Redesigning an antibody against primosomal replication protein N

The target is primosomal replication protein N from Pseudomonadota: MQRHRLRQQKRRQRQRKQGLSSNRCVIEGEVIESEGLRYTPAGLARVAFKLRHTSMQQEAGMQRQVQCVVSALALGEAAMQVSRLQPGQQVKAEGFLAQRSLKIAQLVLHIDNVTLR

The starting binder is an antibody Fv: VH: QVQLVQSGAEVKKPGSSVKVSCKASGGTFSKLVISWVRQAPGQGLEWMGGIDLSNGEINYAQKFQGRVTITADESTSTAYMELSSLRSEDTAVYYCARVYQENPDADYSDNYAFDIWGQGTTVTVSS VL: QSALTQPASVSASPGQSITISCTGTSSNIGGGTAVSWYQQHPGKAPKLLIFDDSKRPSGVSHRFSGSKSGNTASLTISGLQAEDEADYYCSSLNAYRGFVFGTGTKVTVL

This is the structural model for those sequences.
């Protein structure tokens, strides 16, 4: 038990020393808005959409109902995968978080994988 | 009135690289979106990739991914396309073209077109 | 798949009308993406004739018109003139390939 936890702790410290930072987000939700397939002027496929997430979470020893809306974006081949989604579908979305721009602090989930639930 | 003027013809050996320039004038360089399109002798037009100078986004056609590099120099208002590991099939006229955006400050769309073209640069690859 | 399909050549006499087809798939024209058309004379760069399916840039003759239905876009040249003898290309966006051009149509004025 303790040797396993110590090995995991040392692995995390090694990753931090190498300058690697994790940025992986996984969230489940209902598709509620989709702009449909669009393109950047450089020709890159782009789909922007929103997910409504609802769950029960443990926080400070108490159960809390969580509801939020996540802005999501898929580019290139991921955009084709996402373009088939319809409002009302439940999905598991995976990717990384980034600001909308250097000046706009709103977070956007950049999707690299989506699965129906 | 935006104009695009390209560098002169080049003769290259297989395995080498070529870098074609595209100098823009008559507009705001940092607002341009430039695509590169080639045309082999007797063949049709083939899109290679492009750059949005307003935000630095670059997109390459999958066929050229790993061989093409698109760059720009704001101080000289010049975009560049470099194609490496040249083969005889790369013999073509290479064009730069501006991507027209009906509403450049609006949401993304799908109605882009190439409204201004450079004169073309002939690249011949022969042994 | 890949390239938009056009007839290799079309010919007609001066004053007649011709129509050039441009056929794609659900990943481009069939998915509703906008189509543009280009004219290219020998040794010259392409020139934009039509964008957003049917719109003409300033300075392009009203003899050129564009339309789109299903997987197919069409360019019509009415009142054909000798100067219309050129190659014509359609273009549209594709989610996997970026911008895609048609195979090209040579128009001959008889």
């Amino acid at each position: 038990m303790q040797r396993h936890r110590l090995r995991q702790q040392k692995r995390r410290q090694r990753q931090r020393k190498q300058g690697l930072s994790s940025n992986r987000c996984v969230i489940e939700g209902e598709v509620i808005e989709s702009e449909g397939l669009r393109y950047t002027p450089a020709g890159l496929a782009r789909v922007a959409f929103k997910l409504r997430h609802t769950s029960m979470q443990q926080e400070a020893g108490m159960q809390r109902q969580v509801q939020c809306v996540v802005s999501a974006l898929a580019l290139g081949e991921a955009a084709m995968q996402v373009s088939r989604l319809q409002p009302g579908q439940q999905v598991k979305a995976e990717g990384f978080l980034a600001q909308r721009s250097l000046k706009i602090a709103q977070l956007v989930l950049h999707i690299d994988n989506v699965t129906l639930r | 009135q935006v104009q695009l003027v390209q560098s002169g013809a080049e003769v290259k050996k297989p395995g080498s690289s070529v870098k074609v320039s595209c100098k823009a004038s008559g507009g705001t360089f940092s607002k341009l979106v430039i695509s590169w399109v080639r045309q082999a002798p007797g063949q049709g037009l083939e899109w290679m990739g492009g750059i949005d100078l307003s935000n630095g986004e670059i997109n390459y056609a999958q066929k050229f991914q790993g061989r093409v590099t698109i760059t720009a120099d704001e101080s000289t208002s010049t975009a560049y396309m470099e194609l490496s590991s040249l083969r005889s099939e790369d013999t073509a006229v290479y064009y730069c073209a501006r991507v027209y955006q009906e509403n450049p400050d609006a949401d993304y769309s799908d109605n882009y077109a190439f409204d201004i073209w450079g004169q073309g640069t002939t690249v011949t690859v022969s042994s | 798949q890949s390239a938009l399909t056009q007839p290799a050549s079309v010919s007609a006499s001066p004053g007649q009308s011709i129509t050039i087809s441009c056929t794609g798939t659900s990943s481009n024209i069939g998915g509703g993406t906008a189509v543009s058309w280009y004219q290219q004379h020998p040794g010259k760069a392409p020139k934009l004739l039509i964008f957003d399916d049917s719109k003409r840039p300033s300075g392009v003759s009203h003899r050129f018109s564009g339309s789109k239905s299903g997987n197919t876009a069409s360019l019509t040249i009415s009142g054909l003139q000798a100067e219309d003898e050129a190659d014509y290309y359609c273009s549209s966006l594709n989610a996997y390939r970026g911008f895609v051009f048609g195979t090209g149509t040579k128009v001959t004025v008889l």

The site centers on target residues R38 to R46, where two strand segments flank a loop holding P41 and A42, with the helical M80 nearby. HC and LC mark the binder's heavy and light chains, each numbered sequentially; unmarked residues are the target's. All structures and binding effects here come from computation, not experiment. The template is the best design so far.

Q: What does HC Y108F + S109M + D110I + LC N94L do? All four positions border Y39, and HC Y108 also touches T40, P41 and R46.

A: The design is predicted to bind much more weakly. No reliable pose emerges to explain why.

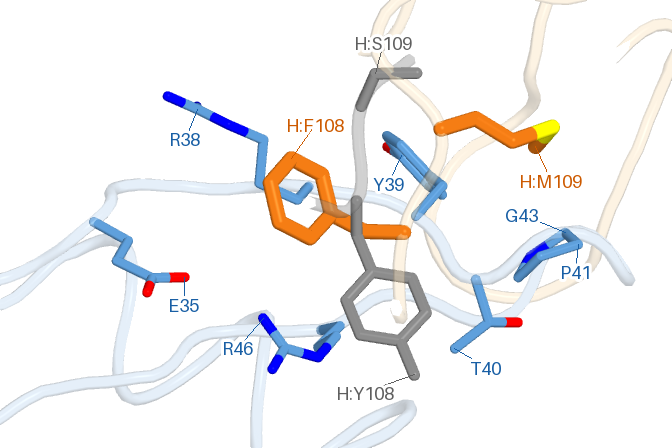
HC Y108F + S109M near Y39, P41 and R46, with old side chains gray, new ones orange and the target blue. The close-ups each come from a single predicted structure, whose polar contacts are dashed; the text goes by what most predictions agree on, which may be fewer bonds.

Q: What about HC Q101L + Y108W + N111Y + LC N28D? HC Q101 rests on P41 and HC Y108 spans Y39 to P41 and R46; the others make no lasting contact.

A: Predicted binding tightens, making this the template. HC L101 stays on P41, HC W108 lies against R38 and R46, and HC D107 gains a salt bridge to R46, though HC S109 and D110 loosen from Y39. Leucine plausibly suits proline's nonpolar ring, and tryptophan offers arginines a broad aromatic face.

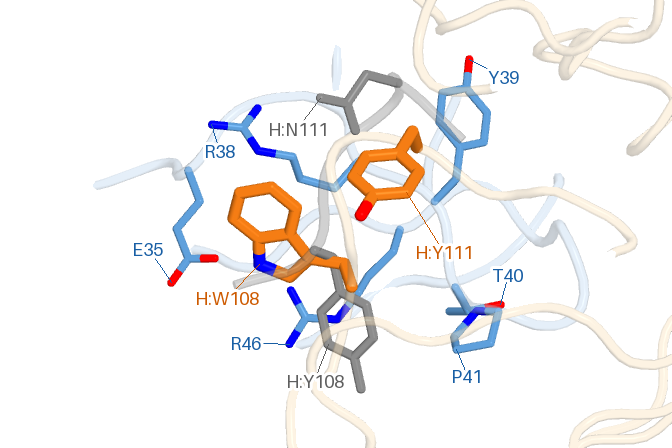
HC Y108W + N111Y near R38, Y39 and R46.

Q: How does HC G50N + D107Y + LC L93F + A95V fare? HC G50 grazes A42, HC D107 pairs with R46, LC L93 touches Y39 and G43, and LC A95 meets M80.

A: Much weaker binding is predicted, without a trustworthy pose. Crowding or the lost charge could be responsible.

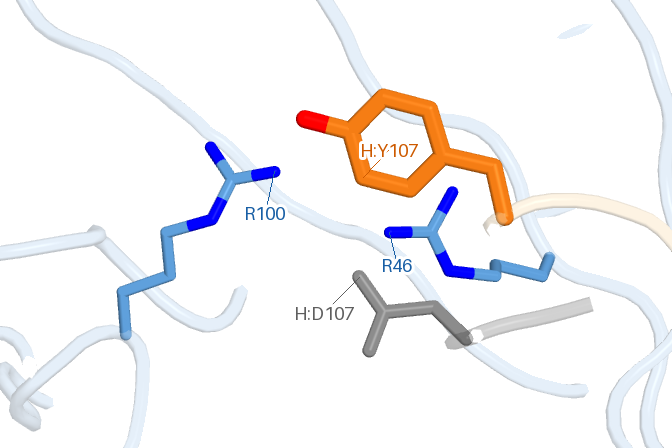
HC D107Y overlaid on the template's pose, near R46 and R100.

Q: And HC W108S + LC A95P? The old residues touch the R38/R46 pair and M80, respectively.

A: This is predicted to bind more weakly. LC P95 reaches L37, Y39 and M80, but HC S108 keeps only R46, so lost arginine coverage may contribute.

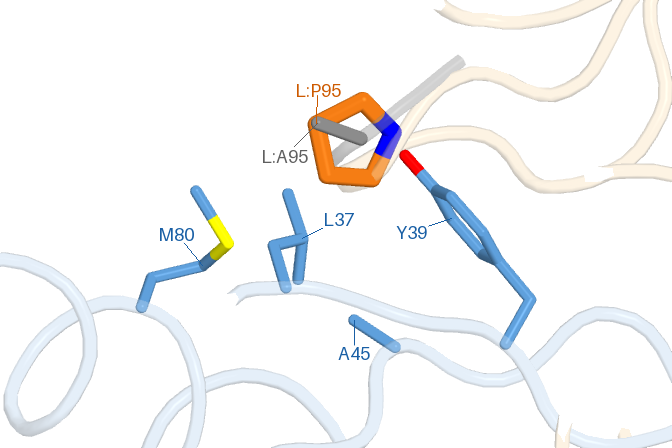
LC A95P near L37, Y39 and M80.

Q: What follows from HC E57L + LC S27N? HC E57, in CDR-H2, hydrogen-bonds to T40 and touches A42 and L44; LC S27 has no stable partner.

A: The design is predicted to bind more tightly and becomes the template. HC L57 settles on L75, while LC N27 only brushes Y39. A hydrophobic side chain probably suits this leucine-lined edge better than a charged one.

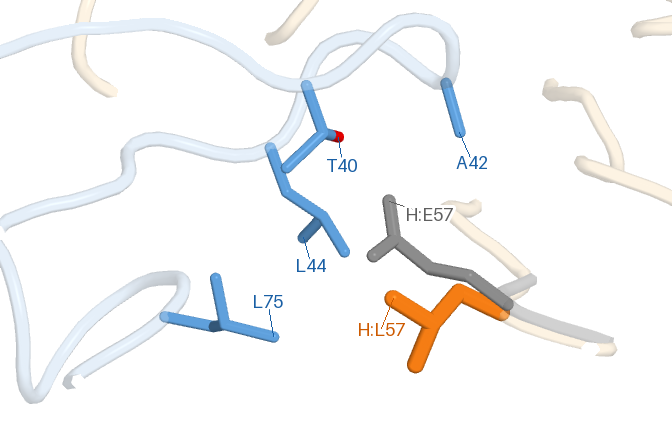
HC E57L near T40, L44 and L75.

Q: What about HC I58M + Y112G + LC T33I + F99Y? HC Y112, in CDR-H3, covers Y39 to P41 and hydrogen-bonds to Y39's backbone. HC I58 grazes L44, LC T33 touches Y39, and LC F99 touches G43.

A: Predicted binding is far weaker. LC Y99 adds a hydrogen bond to P41's backbone, but HC G112 touches nothing, and the R46 salt bridge and LC A95's hold on M80 disappear. Removing the central ring is a likely cost.

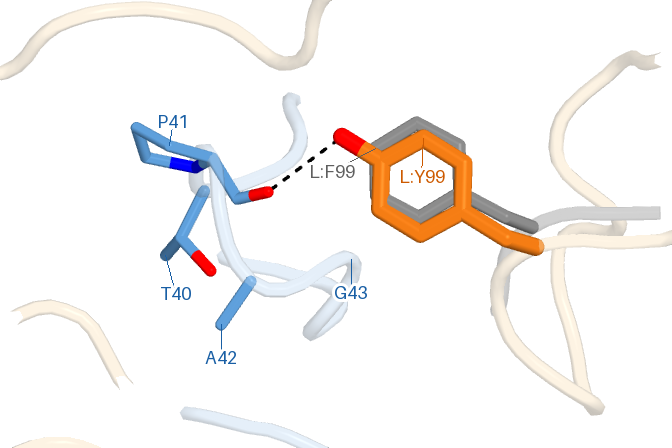
LC F99Y near P41, A42 and G43.

Q: What happens with the reversions HC L57E + L101Q + W108Y + LC N27S? The template residues touch L75, P41, R38/R46 and, faintly, Y39.

A: The design is predicted to bind much more weakly, although HC E57 regains its bond to T40. HC Q101 and Y108 keep the same partners, while LC Y96 loses a hydrogen bond to R84. The replaced residues seem to matter as a group.

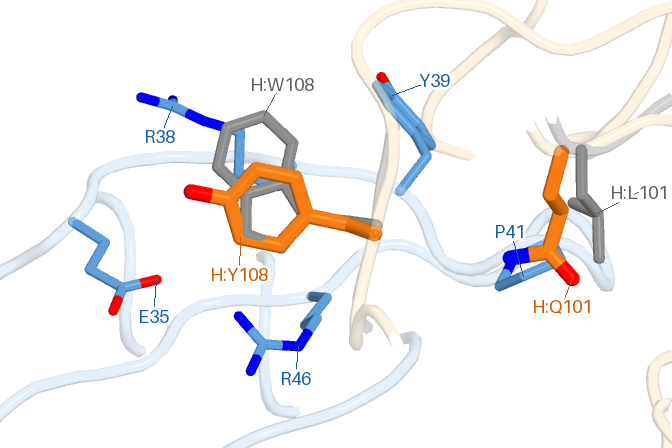
HC W108Y + L101Q near R38, P41 and R46.

Q: How about HC V33F + D52F + V99Y + Y112W? All four positions surround P41.

A: Modelled binding weakens sharply, and no dependable pose forms. So many larger rings may leave the target's loop no room.

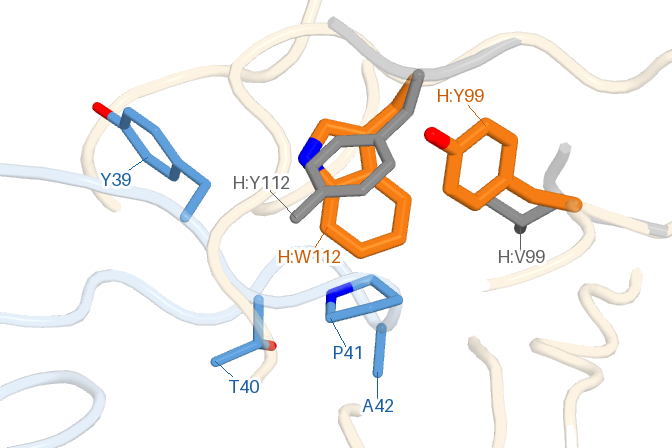
HC Y112W + V99Y overlaid on the template's pose, near Y39 and P41.

Q: And HC W108Y + Y112L? These positions cover the arginines and Y39 to P41, respectively.

A: Weaker binding is predicted. HC Y108 keeps both arginines and HC D110 gains a salt bridge to R38, but HC L112 retains only P41. Leucine's shorter reach and missing hydroxyl may be the cost.

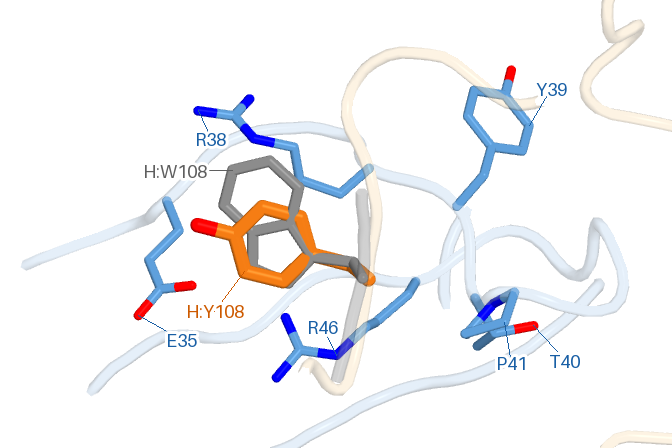
HC W108Y near R38 and R46.

Q: What does HC W108Y + LC A95P + Y96R + R97E do? HC W108 covers the arginines. In CDR-L3, LC A95 and Y96 touch M80 and hydrogen-bond to Y39 and R84, respectively; LC R97 has no steady partner.

A: Predicted binding is essentially unchanged, so the template stays. Both hydrogen bonds go, but LC R96 keeps M80 and LC P95 spreads over L37, Y39 and M80, perhaps compensating.

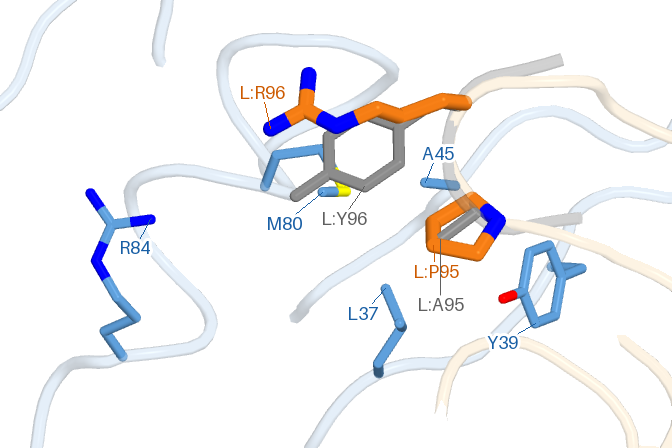
LC A95P + Y96R near Y39, M80 and R84.

Q: What about HC V33Q + V99N + S109V + LC N94Y? The valines border P41, and the others skim Y39.

A: This is predicted to bind far more weakly. HC N99, V109 and Y112 gain hydrogen bonds to the target's backbone, while LC F99 leaves G43 and LC Y96 lets go of R84. Burying polar side chains beside P41 may cost more than those bonds return.

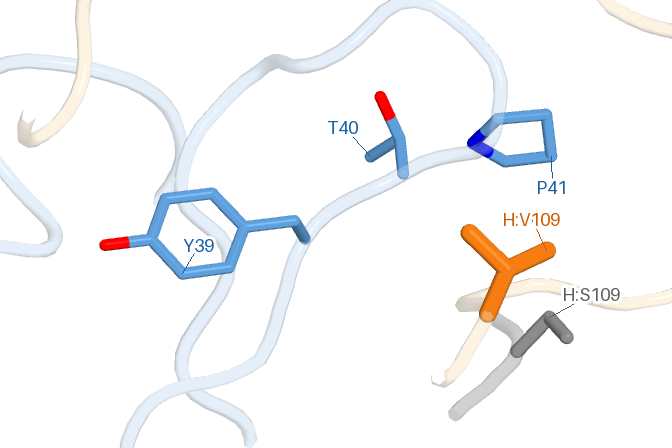
HC S109V near Y39, T40 and P41.

Q: How does HC W108Y + LC A95P fare alone? The old residues again cover the arginines and Y39/M80.

A: It is predicted to bind more weakly. HC Y108 keeps the arginines and LC P95 adds L37, but proline cannot donate a backbone hydrogen bond, and the R84 bond also goes. LC Y96R + R97E apparently offset this pair earlier, though the contacts don't show how.

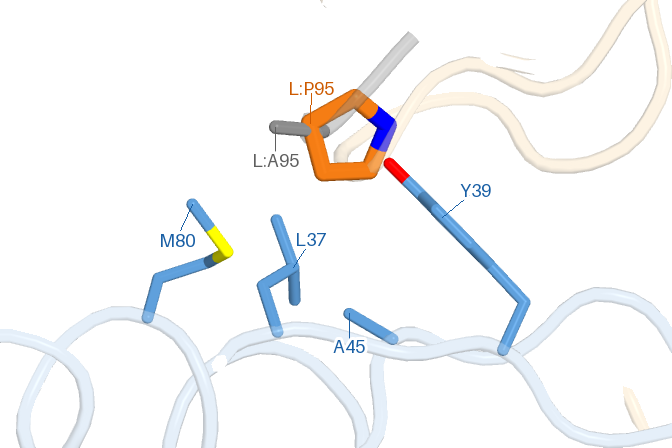
LC A95P beside L37, Y39 and M80.

Q: And HC G50S + D52S? Both old residues graze A42, and HC D52 also skims P41.

A: Predicted binding holds about level, and the template is kept. HC S50 meets A42, HC S52 loses contact, and HC L57 adds T40 and L44. Small side chains seem tolerated here.

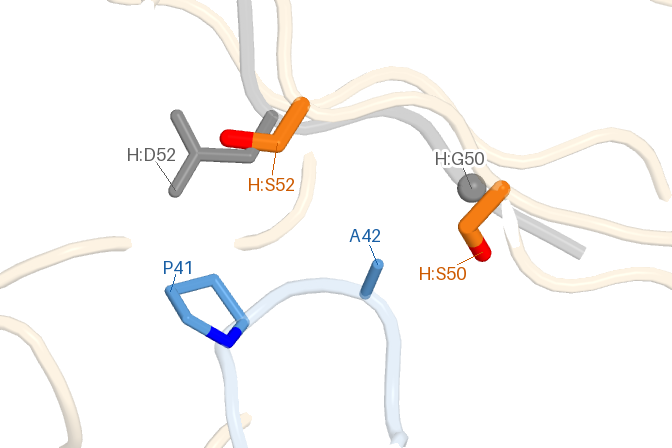
HC G50S + D52S near P41 and A42.

Q: What comes of HC L57M + LC L93F? The first leucine touches L75, the second Y39 and G43.

A: Much weaker binding is predicted. HC M57 spans T40, L44 and L75, but LC F93 loses G43. Both designs containing LC L93F fare badly, hinting that the ring fits poorly, though it is never tested alone.

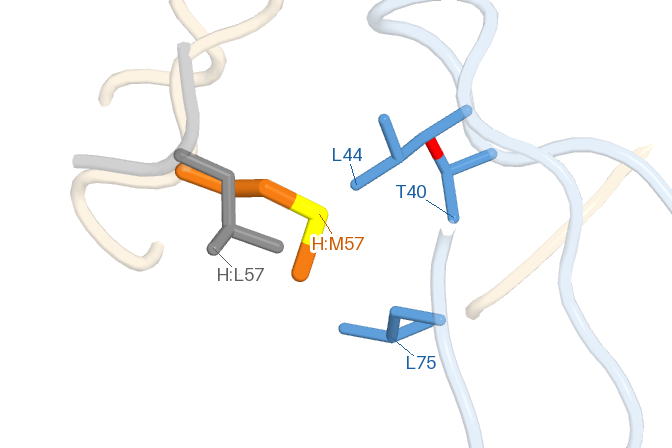
HC L57M near T40, L44 and L75.

Q: What about HC Y112F + LC N27H + T33V + L93M? All four old residues border Y39, with HC Y112 bonded to its backbone.

A: The design is predicted to bind more weakly. LC M93 keeps its partners, but LC H27 and V33 draw back, and HC F112 keeps only Y39, without the hydrogen bond. The hydroxyl may help seat the ring.

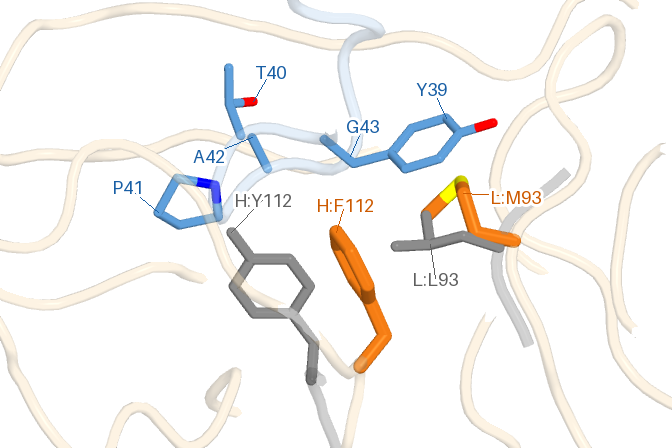
HC Y112F + LC L93M near Y39, P41 and G43, with the template overlaid on the new pose.

Q: And HC L101P + E102T + Y112I + LC Y96E? HC L101 touches P41, HC Y112 covers Y39 to P41, LC Y96 meets M80 and R84, and HC E102 has no steady partner.

A: Predicted binding falls steeply. HC P101, HC T102 and LC E96 make no lasting contact, and HC I112 holds only P41. Losing several anchors at once is the likely reason.

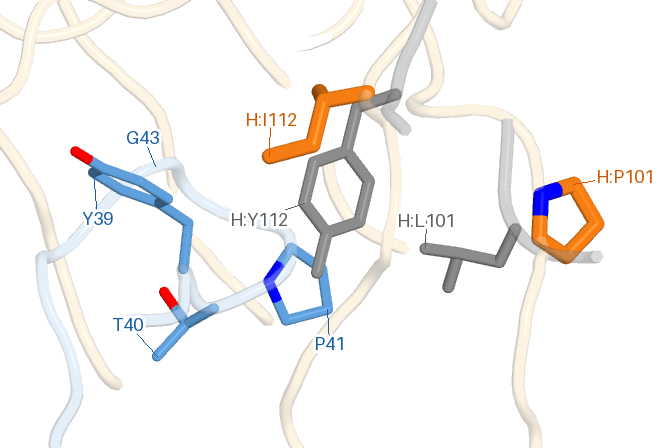
HC Y112I + L101P near Y39, T40 and P41.

The best design carries HC E57L + Q101L + Y108W + N111Y + LC S27N + N28D. It is predicted to bind much more tightly than the start, with moderate confidence in the modelled interface.

Its sequence: VH: QVQLVQSGAEVKKPGSSVKVSCKASGGTFSKLVISWVRQAPGQGLEWMGGIDLSNGLINYAQKFQGRVTITADESTSTAYMELSSLRSEDTAVYYCARVYLENPDADWSDYYAFDIWGQGTTVTVSS VL: QSALTQPASVSASPGQSITISCTGTSNDIGGGTAVSWYQQHPGKAPKLLIFDDSKRPSGVSHRFSGSKSGNTASLTISGLQAEDEADYYCSSLNAYRGFVFGTGTKVTVL

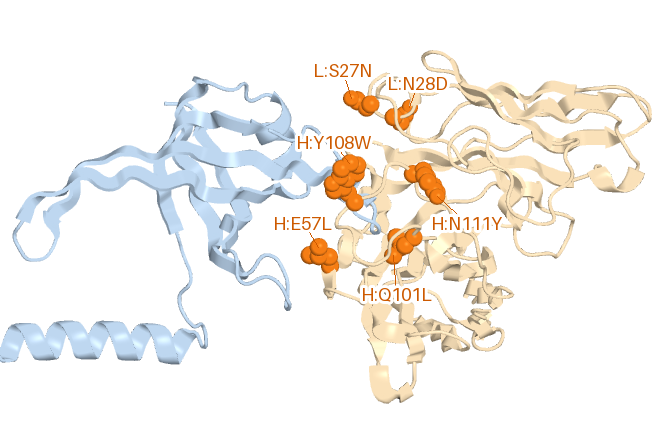
The final complex, target pale blue and binder pale orange, with changed side chains as orange spheres.

The predictions favor a snug, largely nonpolar cradle around Y39 to G43: tyrosine at HC 112 for packing and a hydrogen bond, aliphatic HC V33 and L101 on P41, LC L93 and F99 by G43, and HC N59 bonding to the loop's backbone. Farther out, they favor leucine at HC 57 against L75, tryptophan at HC 108 on the arginines, an acidic HC D107 opposite R46, and LC A95 and Y96 on M80.

They disfavor replacing HC Y112, placing phenylalanine at LC 93, and surrounding P41 with bulky rings or polar amides. Because every design changes several residues, these preferences remain inferences.